Engineer: The target is a DUF4242 domain-containing protein from an unclassified Mycobacterium.

Target sequence: MDASVDCVSCYFAEWYLANLTQDAVERLVTRLQAALENSDGEFSVVRLVGAVAVPEDEVFYGVFAATSPESVTEVCERIGMPPGRLTASVGAWFASA

Starting antibody Fv, each chain numbered sequentially: VH: QVQLVQSGAEVKKPGSSVKVSCKASGGSISELNISWVRQAPGQGLEWMGWIYNLFDLTNYAQKFQGRVIITADESSNTAYMELNSLKSEDTAVYYCAKDGWTPDRRGDYYWIYYLDIWGQGTMVTVSS VL: DIVLTQTPLSLPVSLGDQASISCRSSQSLDNSYGANYLHWYLQKPGQSPKLLIYKVSNRASGVPDRFSGSGSGTDFTLKISRVEAEDLGVYFCSQALGRRSETFGAGTKLELK

Co-folded model of the target and the binder:
């Protein structure tokens, strides 16, 4: 798999969360992806490209590919879980699995 | 607009348990972060823990770890706080509160969290 | 964990006085990302607490401009320029970092002399 991600419009989200067990992180990712799949006919495509949890820092990170930062904020706010911070206009690179 | 209505006052004996309810209206409990905060008579506020049901995520203050259980039931739109092995020092008003946020933009996007809407409180008295 | 120490614990005032309440954090709350915020709540007699000031200095909706907050690092202050009867009650500082744990100060009771 190519090590580059075509992520011209990528956004880096940080959630400040205690008690990030492996099970909790898996549920976070699953629920977040489900919310993205249930996006309405606004035709914004928001994808969760990657996620990293750092329990010792009490932070859950998400990388989103989207056409605008507002589309990411809207999805997150819709599920009642906006980030603590969203960094606009990041580039994302993930090594292939 | 979200409102939180708590169950009525309770009188309990030492060693027993209490389960306080917090019913939400104007919003789904599954999309709320609910904290529980107590206040002993003449004392300050003491955070006990919180739940975000959408993620099955809970966090308890160390003082209450092992004695407190916070849950939520989507079908009744209600959060619960159960405190076990009650002692006289557990006599307090128990509040539920939901988080709120305000967007804040300074280059990047930020969200400022706080306890937005509070229930009316539930007096729990522990006495022989 | 972070400990918030409020002073004074009791503040007797006359109506029209200026009042000043201090909150000191055991750790610096300065953060370049803005992730750790200090807030103030007011609990009026017989009522639930209500948000008064968020993020050190921002008044919540409906809060009069006689209330002001300031501070940075470990030292924070709430000021009331002219105390009115509806301002009586207990003031709590708090800190929370997103959806982590929360901490409250012990409270400062603003009461008539």
């Amino acid at each position: 798999m190519d090590a580059s991600v075509d992520c011209v419009s990528c956004y880096f989200a940080e959630w400040y969360l205690a008690n990030l067990t492996q099970d909790a992180v898996e549920r976070l990712v699953t629920r977040l992806q489900a919310a993205l799949e249930n996006s309405d006919g606004e035709f914004s495509v928001v994808r969760l490209v990657g996620a990293v949890a750092v329990p010792e820092d009490e932070v859950f990170y998400g990388v989103f590919a989207a056409t605008s930062p507002e589309s990411v904020t809207e999805v997150c706010e819709r599920i009642g879980m906006p980030p603590g911070r969203l960094t606009a206009s990041v580039g994302a690179w993930f090594a292939s699995a | 607009q979200v409102q939180l209505v708590q169950s009525g006052a309770e009188v309990k004996k030492p060693g027993s348990s209490v389960k306080v309810s917090c019913k939400a209206s104007g919003g789904s409990i599954s999309e709320l972060n609910i904290s529980w905060v107590r206040q002993a008579p003449g004392q300050g506020l003491e955070w006990m823990g919180w739940i975000y049901n959408l993620f099955d995520l809970t966090n308890y203050a160390q003082k209450f770890q092992g004695r407190v259980i916070i849950t939520a039931d989507e079908s009744s739109n209600t959060a619960y706080m159960e405190l076990n092995s009650l002692k006289s020092e557990d006599t307090a008003v128990y509040y539920c509160a939901k988080d709120g946020w305000t967007p804040d933009r300074r280059g990047d996007y930020y969200w400022i969290y706080y306890l937005d809407i509070w229930g009316q409180g539930t007096m729990v008295t522990v006495s022989s | 964990d972070i400990v918030l120490t409020q002073t004074p614990l009791s503040l007797p005032v006359s109506l029209g006085d200026q009042a000043s309440i201090s909150c000191r954090s055991s750790q610096s709350l300065d953060n370049s990302y803005g992730a750790n915020y200090l807030h103030w709540y007011l609990q009026k007699p017989g009522q639930s607490p209500k948000l008064l000031i968020y993020k050190v200095s921002n008044r919540a909706s409906g809060v009069p401009d006689r209330f002001s907050g300031s501070g940075s690092g470990t030292d924070f202050t709430l000021k009331i320029s002219r105390v009115e009867a509806e301002d009586l009650g207990v003031y709590f500082c708090s800190q929370a970092l997103g959806r982590r744990s929360e901490t409250f100060g012990a409270g400062t009771k603003l009461e008539l002399k």

Analyst: All structures and binding changes here come from a prediction model, not from measurement.

Engineer: What does heavy N59E + light Y33M do?

Analyst: Predicted binding is much weaker. Heavy Glu59 adds a hydrogen bond to the backbone of target Ala18, while light residue 33 moves from target Arg85 to Leu86. The antibody shifts, and heavy Phe55 and Thr58 lose their backbone bonds to target Arg27 and Asn19, which may outweigh the gain.

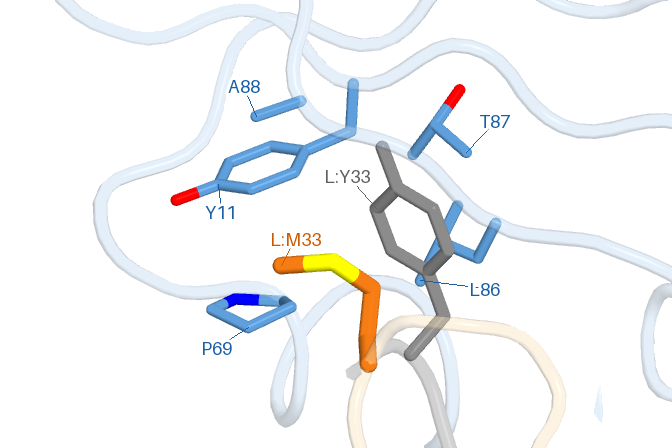
Light Y33M near target Leu86 and Thr87, with the old side chain gray, the new orange and the target blue. Throughout, dashed lines are the polar contacts of just the one model drawn; the description keeps to bonds found in a majority of the models.

Engineer: And heavy W101F + W111Y?

Analyst: That is predicted to be very damaging. In CDR-H3, Trp101 rests on target Gly80 and Pro82, whereas Phe101 finds no lasting contact. Heavy Trp111 spans target Thr73, Pro82, Pro83, Arg85 and Leu86, hydrogen-bonds to Glu77 and pairs backbones with Gly84. Tyr111 ends up around target Glu77, Arg78 and Gly80 in a shifted pose. Smaller rings may not cover this broad surface.

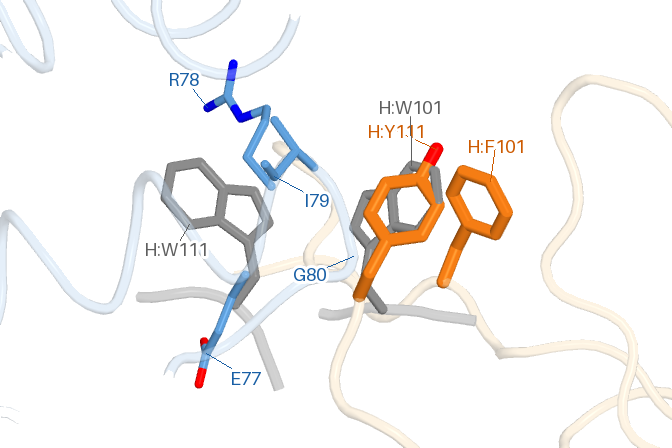
Heavy W101F + W111Y beside target Glu77 to Gly80.

Engineer: How about heavy Y52H + F55L + Y109R with light Y33W?

Analyst: Predicted affinity falls sharply, and the model cannot place the antibody reliably. The mutations replace rings that meet target Met81 (heavy 52 and 55), Pro69 and Leu86 (heavy 109) and Arg85 (light 33). With no trustworthy new contacts, the cause stays open.

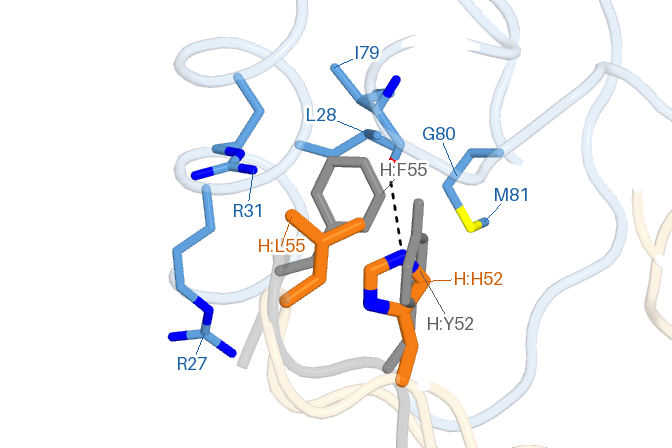
Heavy Y52H + F55L with target Arg27, Leu28, Arg31 and Met81.

Engineer: What about light R99K + R100I?

Analyst: This mutant is predicted to bind more tightly and becomes the baseline. In CDR-L3, Lys99 keeps the backbone pairing with target Tyr16 but lets go of Gly80 and Met81. Light Ile100 gives up arginine's hydrogen bonds and its salt bridge to target Glu58, lying against Tyr16, Leu17, Ala18 and Glu58 instead. A nonpolar side chain may suit this largely nonpolar patch.

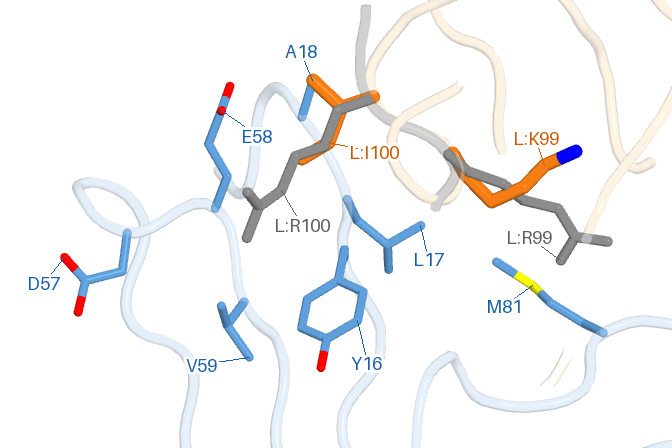
Light R99K + R100I near target Tyr16, Leu17, Ala18 and Glu58.

Engineer: What happens with heavy F55P + Y113D?

Analyst: It is expected to hurt. Heavy Phe55 in CDR-H2 nestles among target Leu28, Arg31, Leu32, Ile79 and Met81, while proline reaches only Arg27 and Leu28. Heavy Asp113 loses tyrosine's contact with target Pro82 and its bond to that backbone. Both changes remove nonpolar contact, a plausible cost.

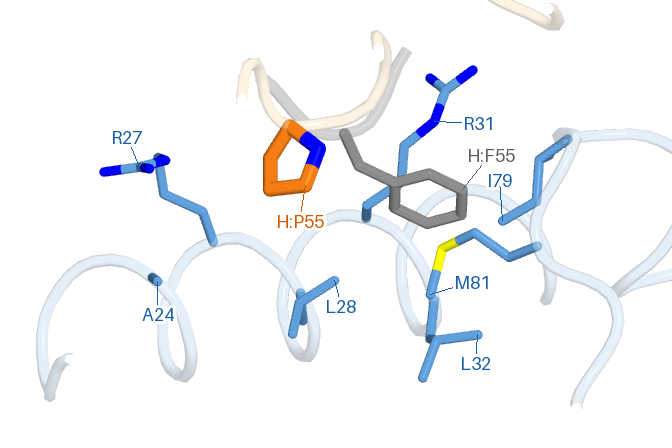
Heavy F55P amid target Arg27, Leu28, Ile79 and Met81.

Engineer: And heavy F55W + W101I?

Analyst: Predicted binding is far weaker. Heavy Trp55 keeps most of phenylalanine's neighbors, but Ile101 loses tryptophan's hold on target Glu77 and Pro82. The pose moves, and the salt bridge from heavy Asp108 to target Arg85 breaks. Extra bulk at 55, lost bulk at 101, or both could be responsible.

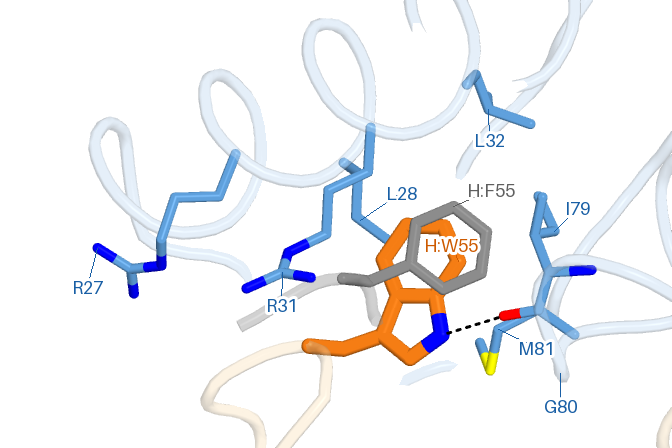
Heavy F55W among target Leu28, Arg31, Ile79 and Met81.

Engineer: How does heavy Y52K + F55L with light G98P fare?

Analyst: Predicted affinity rises, making this the baseline. Heavy Lys52 gives up a hydrogen bond to target Ile79's backbone and lies along Leu17 and Met81, presumably using its hydrocarbon stem. Heavy Leu55 settles among target Leu17, Ala24, Leu28 and Met81. Light Pro98 rests on target Tyr16, which glycine only grazes. Better nonpolar fit may explain the gain, and the earlier mutant containing F55L evidently does not rule leucine out.

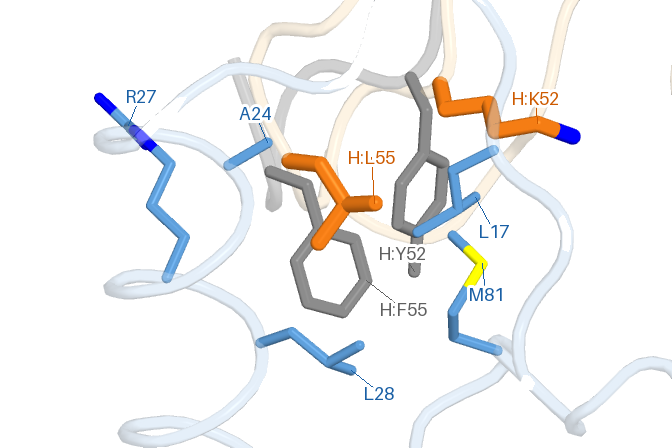
Heavy Y52K + F55L near target Leu17, Ala24, Leu28 and Met81.

Engineer: What about heavy S30A + T58L?

Analyst: Both are predicted to be tolerated, with no real gain, so the baseline stays. Heavy Ala30 only brushes target Arg31, where serine has no steady partner. Heavy 58 bonds to target Asn19 through its backbone, which leucine does as well as threonine.

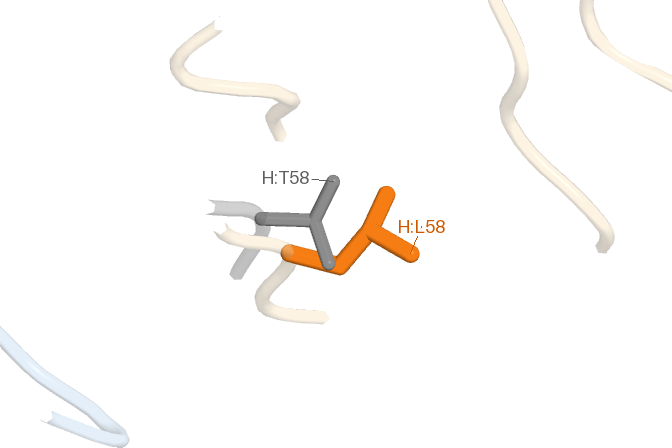
Heavy T58L, with no target residue close enough to draw.

Engineer: And heavy W111Y with light K99F?

Analyst: The mutant is predicted to bind much more weakly. Heavy Tyr111 keeps only a faint touch on target Glu77, losing tryptophan's broad footprint and its pairing with Gly84. Light Phe99 leaves target Tyr16, Asp57 and Glu58 for Leu17, Ala18 and Met81. Heavy Lys52 loses that same Leu17 and Met81, perhaps displaced by the ring.

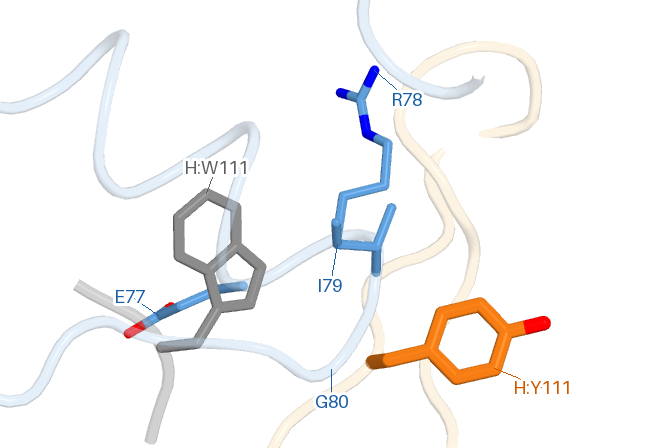
Heavy W111Y beside target Glu77 to Gly80.

Engineer: What of heavy K52Y + W111F + Y113S with light K99P?

Analyst: Predicted affinity falls steeply. Heavy Phe111 keeps the pairing with target Gly84, but its ring cannot hydrogen-bond to Glu77 and no longer covers Arg85 or Leu86. Heavy Ser113 loses target Pro82, heavy Tyr52 exchanges Leu17 for a bond to Gly80, and light Pro99 loses Tyr16 and Asp57. Any of these could contribute.

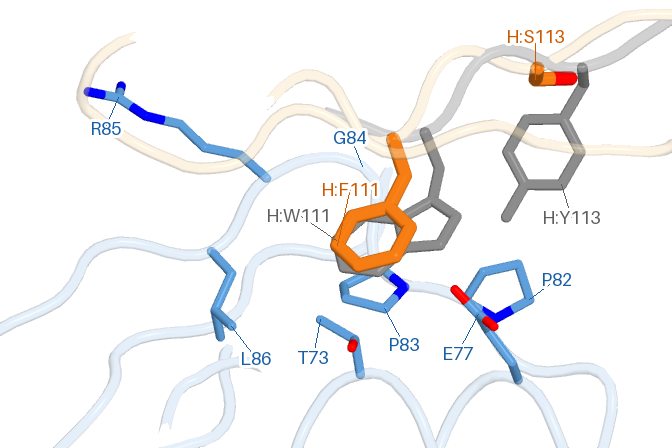
Heavy W111F + Y113S with target Glu77 and Pro82 to Leu86.

Engineer: How about heavy W50R + L54P + L55I + R105Y?

Analyst: Predicted binding is essentially unchanged, and the baseline holds. Heavy Ile55 keeps leucine's neighbors and adds target Arg27, suggesting that either branched side chain fits. Heavy Pro54 stays on target Met81 and bonds to Arg31 through its backbone. Heavy 50 loses only a glancing contact with target Ala18, and heavy 105 has no steady contact either way.

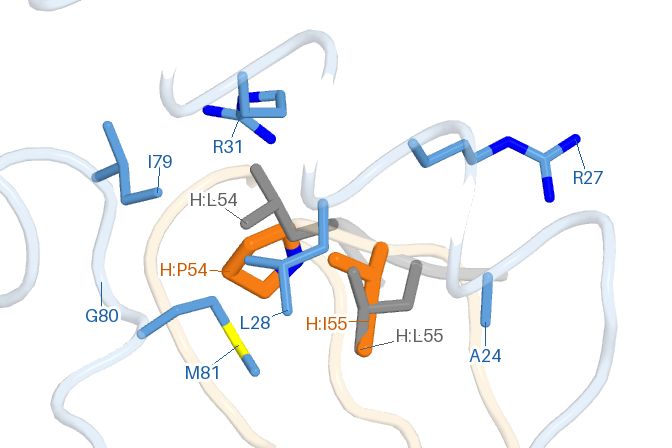
Heavy L54P + L55I near target Leu28, Arg31 and Met81.

Engineer: And heavy K52N + L55F + Y113F with light L97S?

Analyst: That is expected to hurt badly. Heavy Asn52 and Phe55 both lose target Leu17, with the ring returning toward Arg31 and Ile79 as the pose shifts. Heavy Phe113 stays on target Pro82, minus the hydrogen bond, and light 97 remains out of contact. The rearranged CDR-H2 seems the likeliest cause.

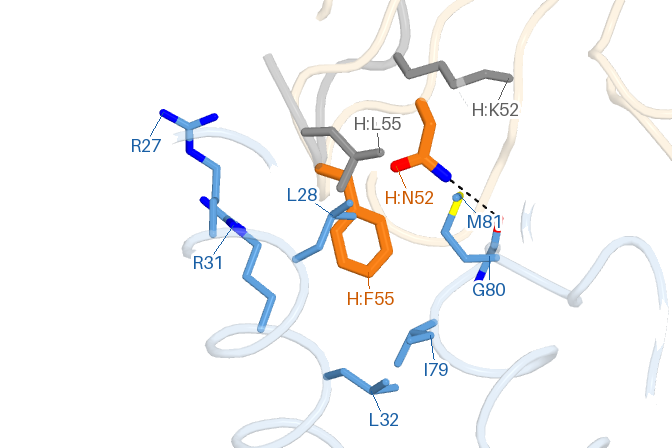
Heavy K52N + L55F with target Leu28, Arg31, Ile79 and Met81.

Engineer: What does heavy E31K + N53S + Y113F with light A35P do?

Analyst: It is predicted to be advantageous and becomes the baseline. Heavy Phe113 again rests on target Pro82, so tyrosine's hydroxyl appears dispensable. Heavy 31 trades a faint contact with target Arg31 for faint ones with Arg78 to Gly80. Neither heavy 53 nor light 35 holds the target before or after. These contacts do not clearly explain the gain.

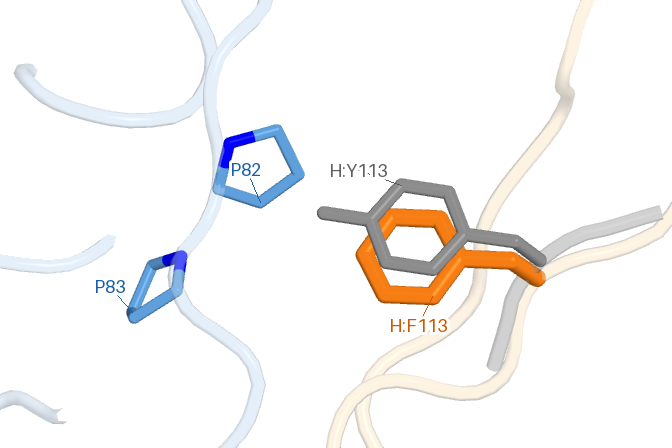
Heavy Y113F beside target Pro82 and Pro83.

Engineer: And heavy P103S + R105K?

Analyst: Predicted affinity holds about level, so neither is kept. Heavy Pro103 merely skims target Glu77, and heavy Arg105 skims Glu70 and Thr73. Their replacements lose these marginal contacts at little apparent cost.

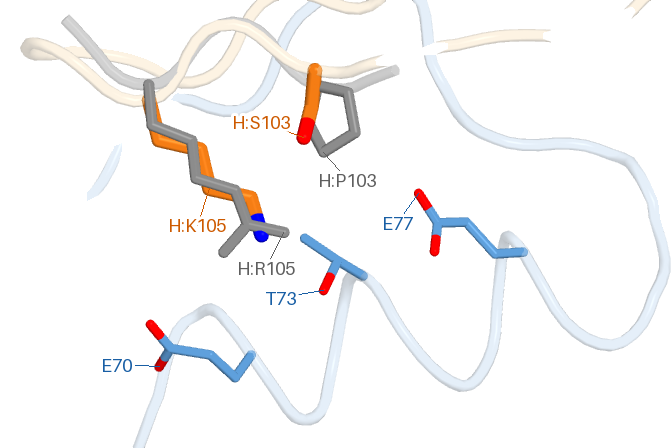
Heavy P103S + R105K near target Glu70, Thr73 and Glu77.

Engineer: What about heavy K31I + N33I + T58E + R106G?

Analyst: Predicted binding is much weaker, though the contacts do not show why. Heavy Ile31 sits more firmly on target Ile79, Ile33 still grazes Gly80, and Glu58 keeps the backbone bond to Asn19. Heavy 106 is out of contact either way. Added negative charge or altered loop shape might matter.

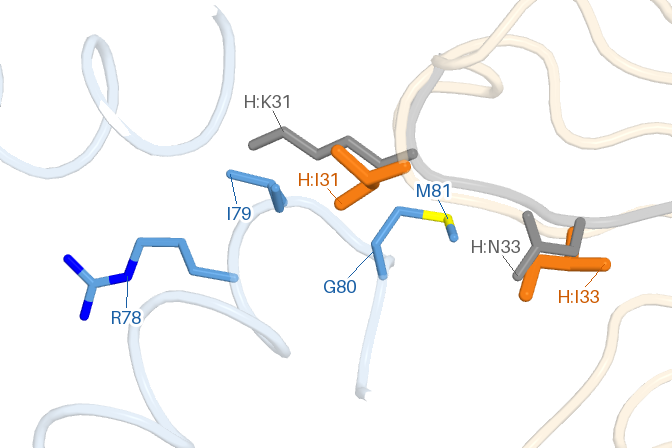
Heavy K31I + N33I beside target Arg78 to Met81.

Engineer: How does heavy L57A + R105G + Y109H fare?

Analyst: The mutant is predicted to bind more weakly. Heavy Leu57 lies among target Leu17, Asn19, Leu20 and Ala24, whereas alanine scarcely reaches Leu17. Heavy His109 keeps the backbone pairing with target Leu86 but loses tyrosine's contact with Pro69 and its hydrogen bond to Glu70. Those losses probably matter more than the faint contacts of heavy Arg105.

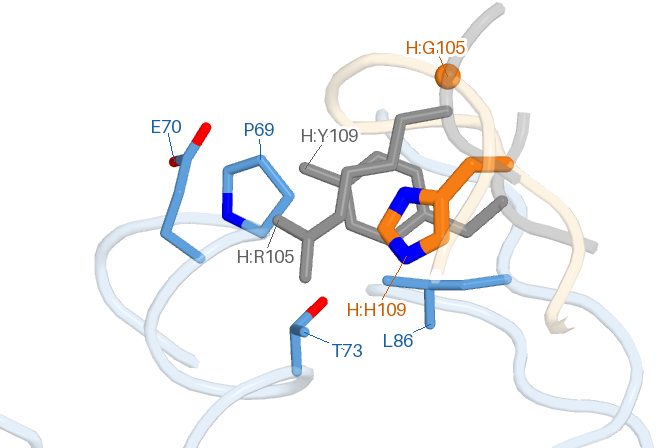
Heavy R105G + Y109H with target Pro69, Glu70, Thr73 and Leu86.

Engineer: And heavy W50R + L55H + Y110L?

Analyst: It is predicted to be severely damaging, and no dependable binding arrangement emerges. Heavy Trp50 normally meets target Ala18, Leu55 occupies the patch around Leu17 and Leu28, and Tyr110 lies against and hydrogen-bonds to Arg85. W50R appears in a tolerated mutant, so suspicion leans toward polar His55 or the lost tyrosine.

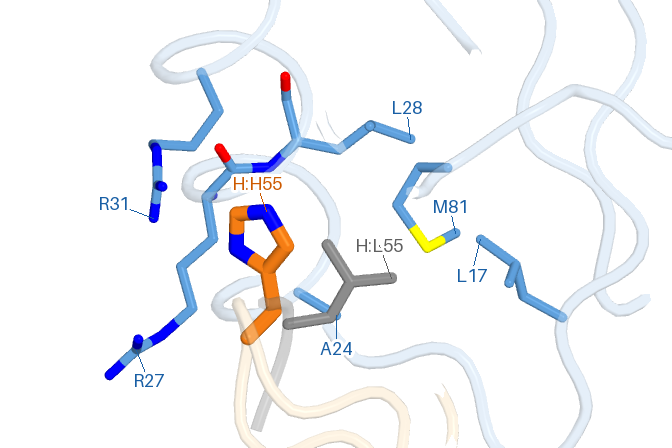
Heavy L55H overlaid on the baseline pose, near target Leu17, Ala24, Leu28 and Met81.

Engineer: Which design comes out best?

Analyst: The one carrying heavy E31K + Y52K + N53S + F55L + Y113F and light A35P + G98P + R99K + R100I. Its predicted binding is far stronger than the starting antibody's, with a confidently modelled interface.

Final sequence: VH: QVQLVQSGAEVKKPGSSVKVSCKASGGSISKLNISWVRQAPGQGLEWMGWIKSLLDLTNYAQKFQGRVIITADESSNTAYMELNSLKSEDTAVYYCAKDGWTPDRRGDYYWIFYLDIWGQGTMVTVSS VL: DIVLTQTPLSLPVSLGDQASISCRSSQSLDNSYGPNYLHWYLQKPGQSPKLLIYKVSNRASGVPDRFSGSGSGTDFTLKISRVEAEDLGVYFCSQALPKISETFGAGTKLELK

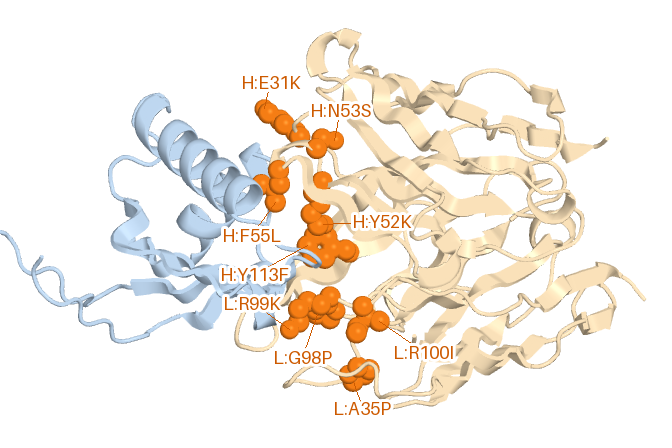
The final complex, with the target pale blue, the antibody pale orange and the changed side chains as orange spheres.

Engineer: What does this target want from a binder?

Analyst: The predictions favor an aromatic CDR-H3 paired with the target's Gly84 to Leu86 strand. Heavy Trp111 covers that strand and bonds to target Glu77, while heavy Trp101 and Phe113 meet Pro82. Heavy Tyr109 reaches target Pro69 and Glu70, and heavy Asp108 and Tyr110 hold Arg85.

In CDR-H2, they favor aliphatic contact around target Leu17, Ala24, Leu28 and Met81, with lysine at heavy 52, leucine or isoleucine at 55 and leucine at 57. In CDR-L3, they favor Pro98 and Lys99 against target Tyr16. Light Ile100 arrives with a gain but is not among the final design's main contacts.

They disfavor replacing either CDR-H3 tryptophan, shrinking heavy 57, putting small polar residues at heavy 113, or returning a ring to heavy 55. Heavy 30, 103 and 105 look permissive. Every mutant combines mutations, so each single-position preference remains an inference.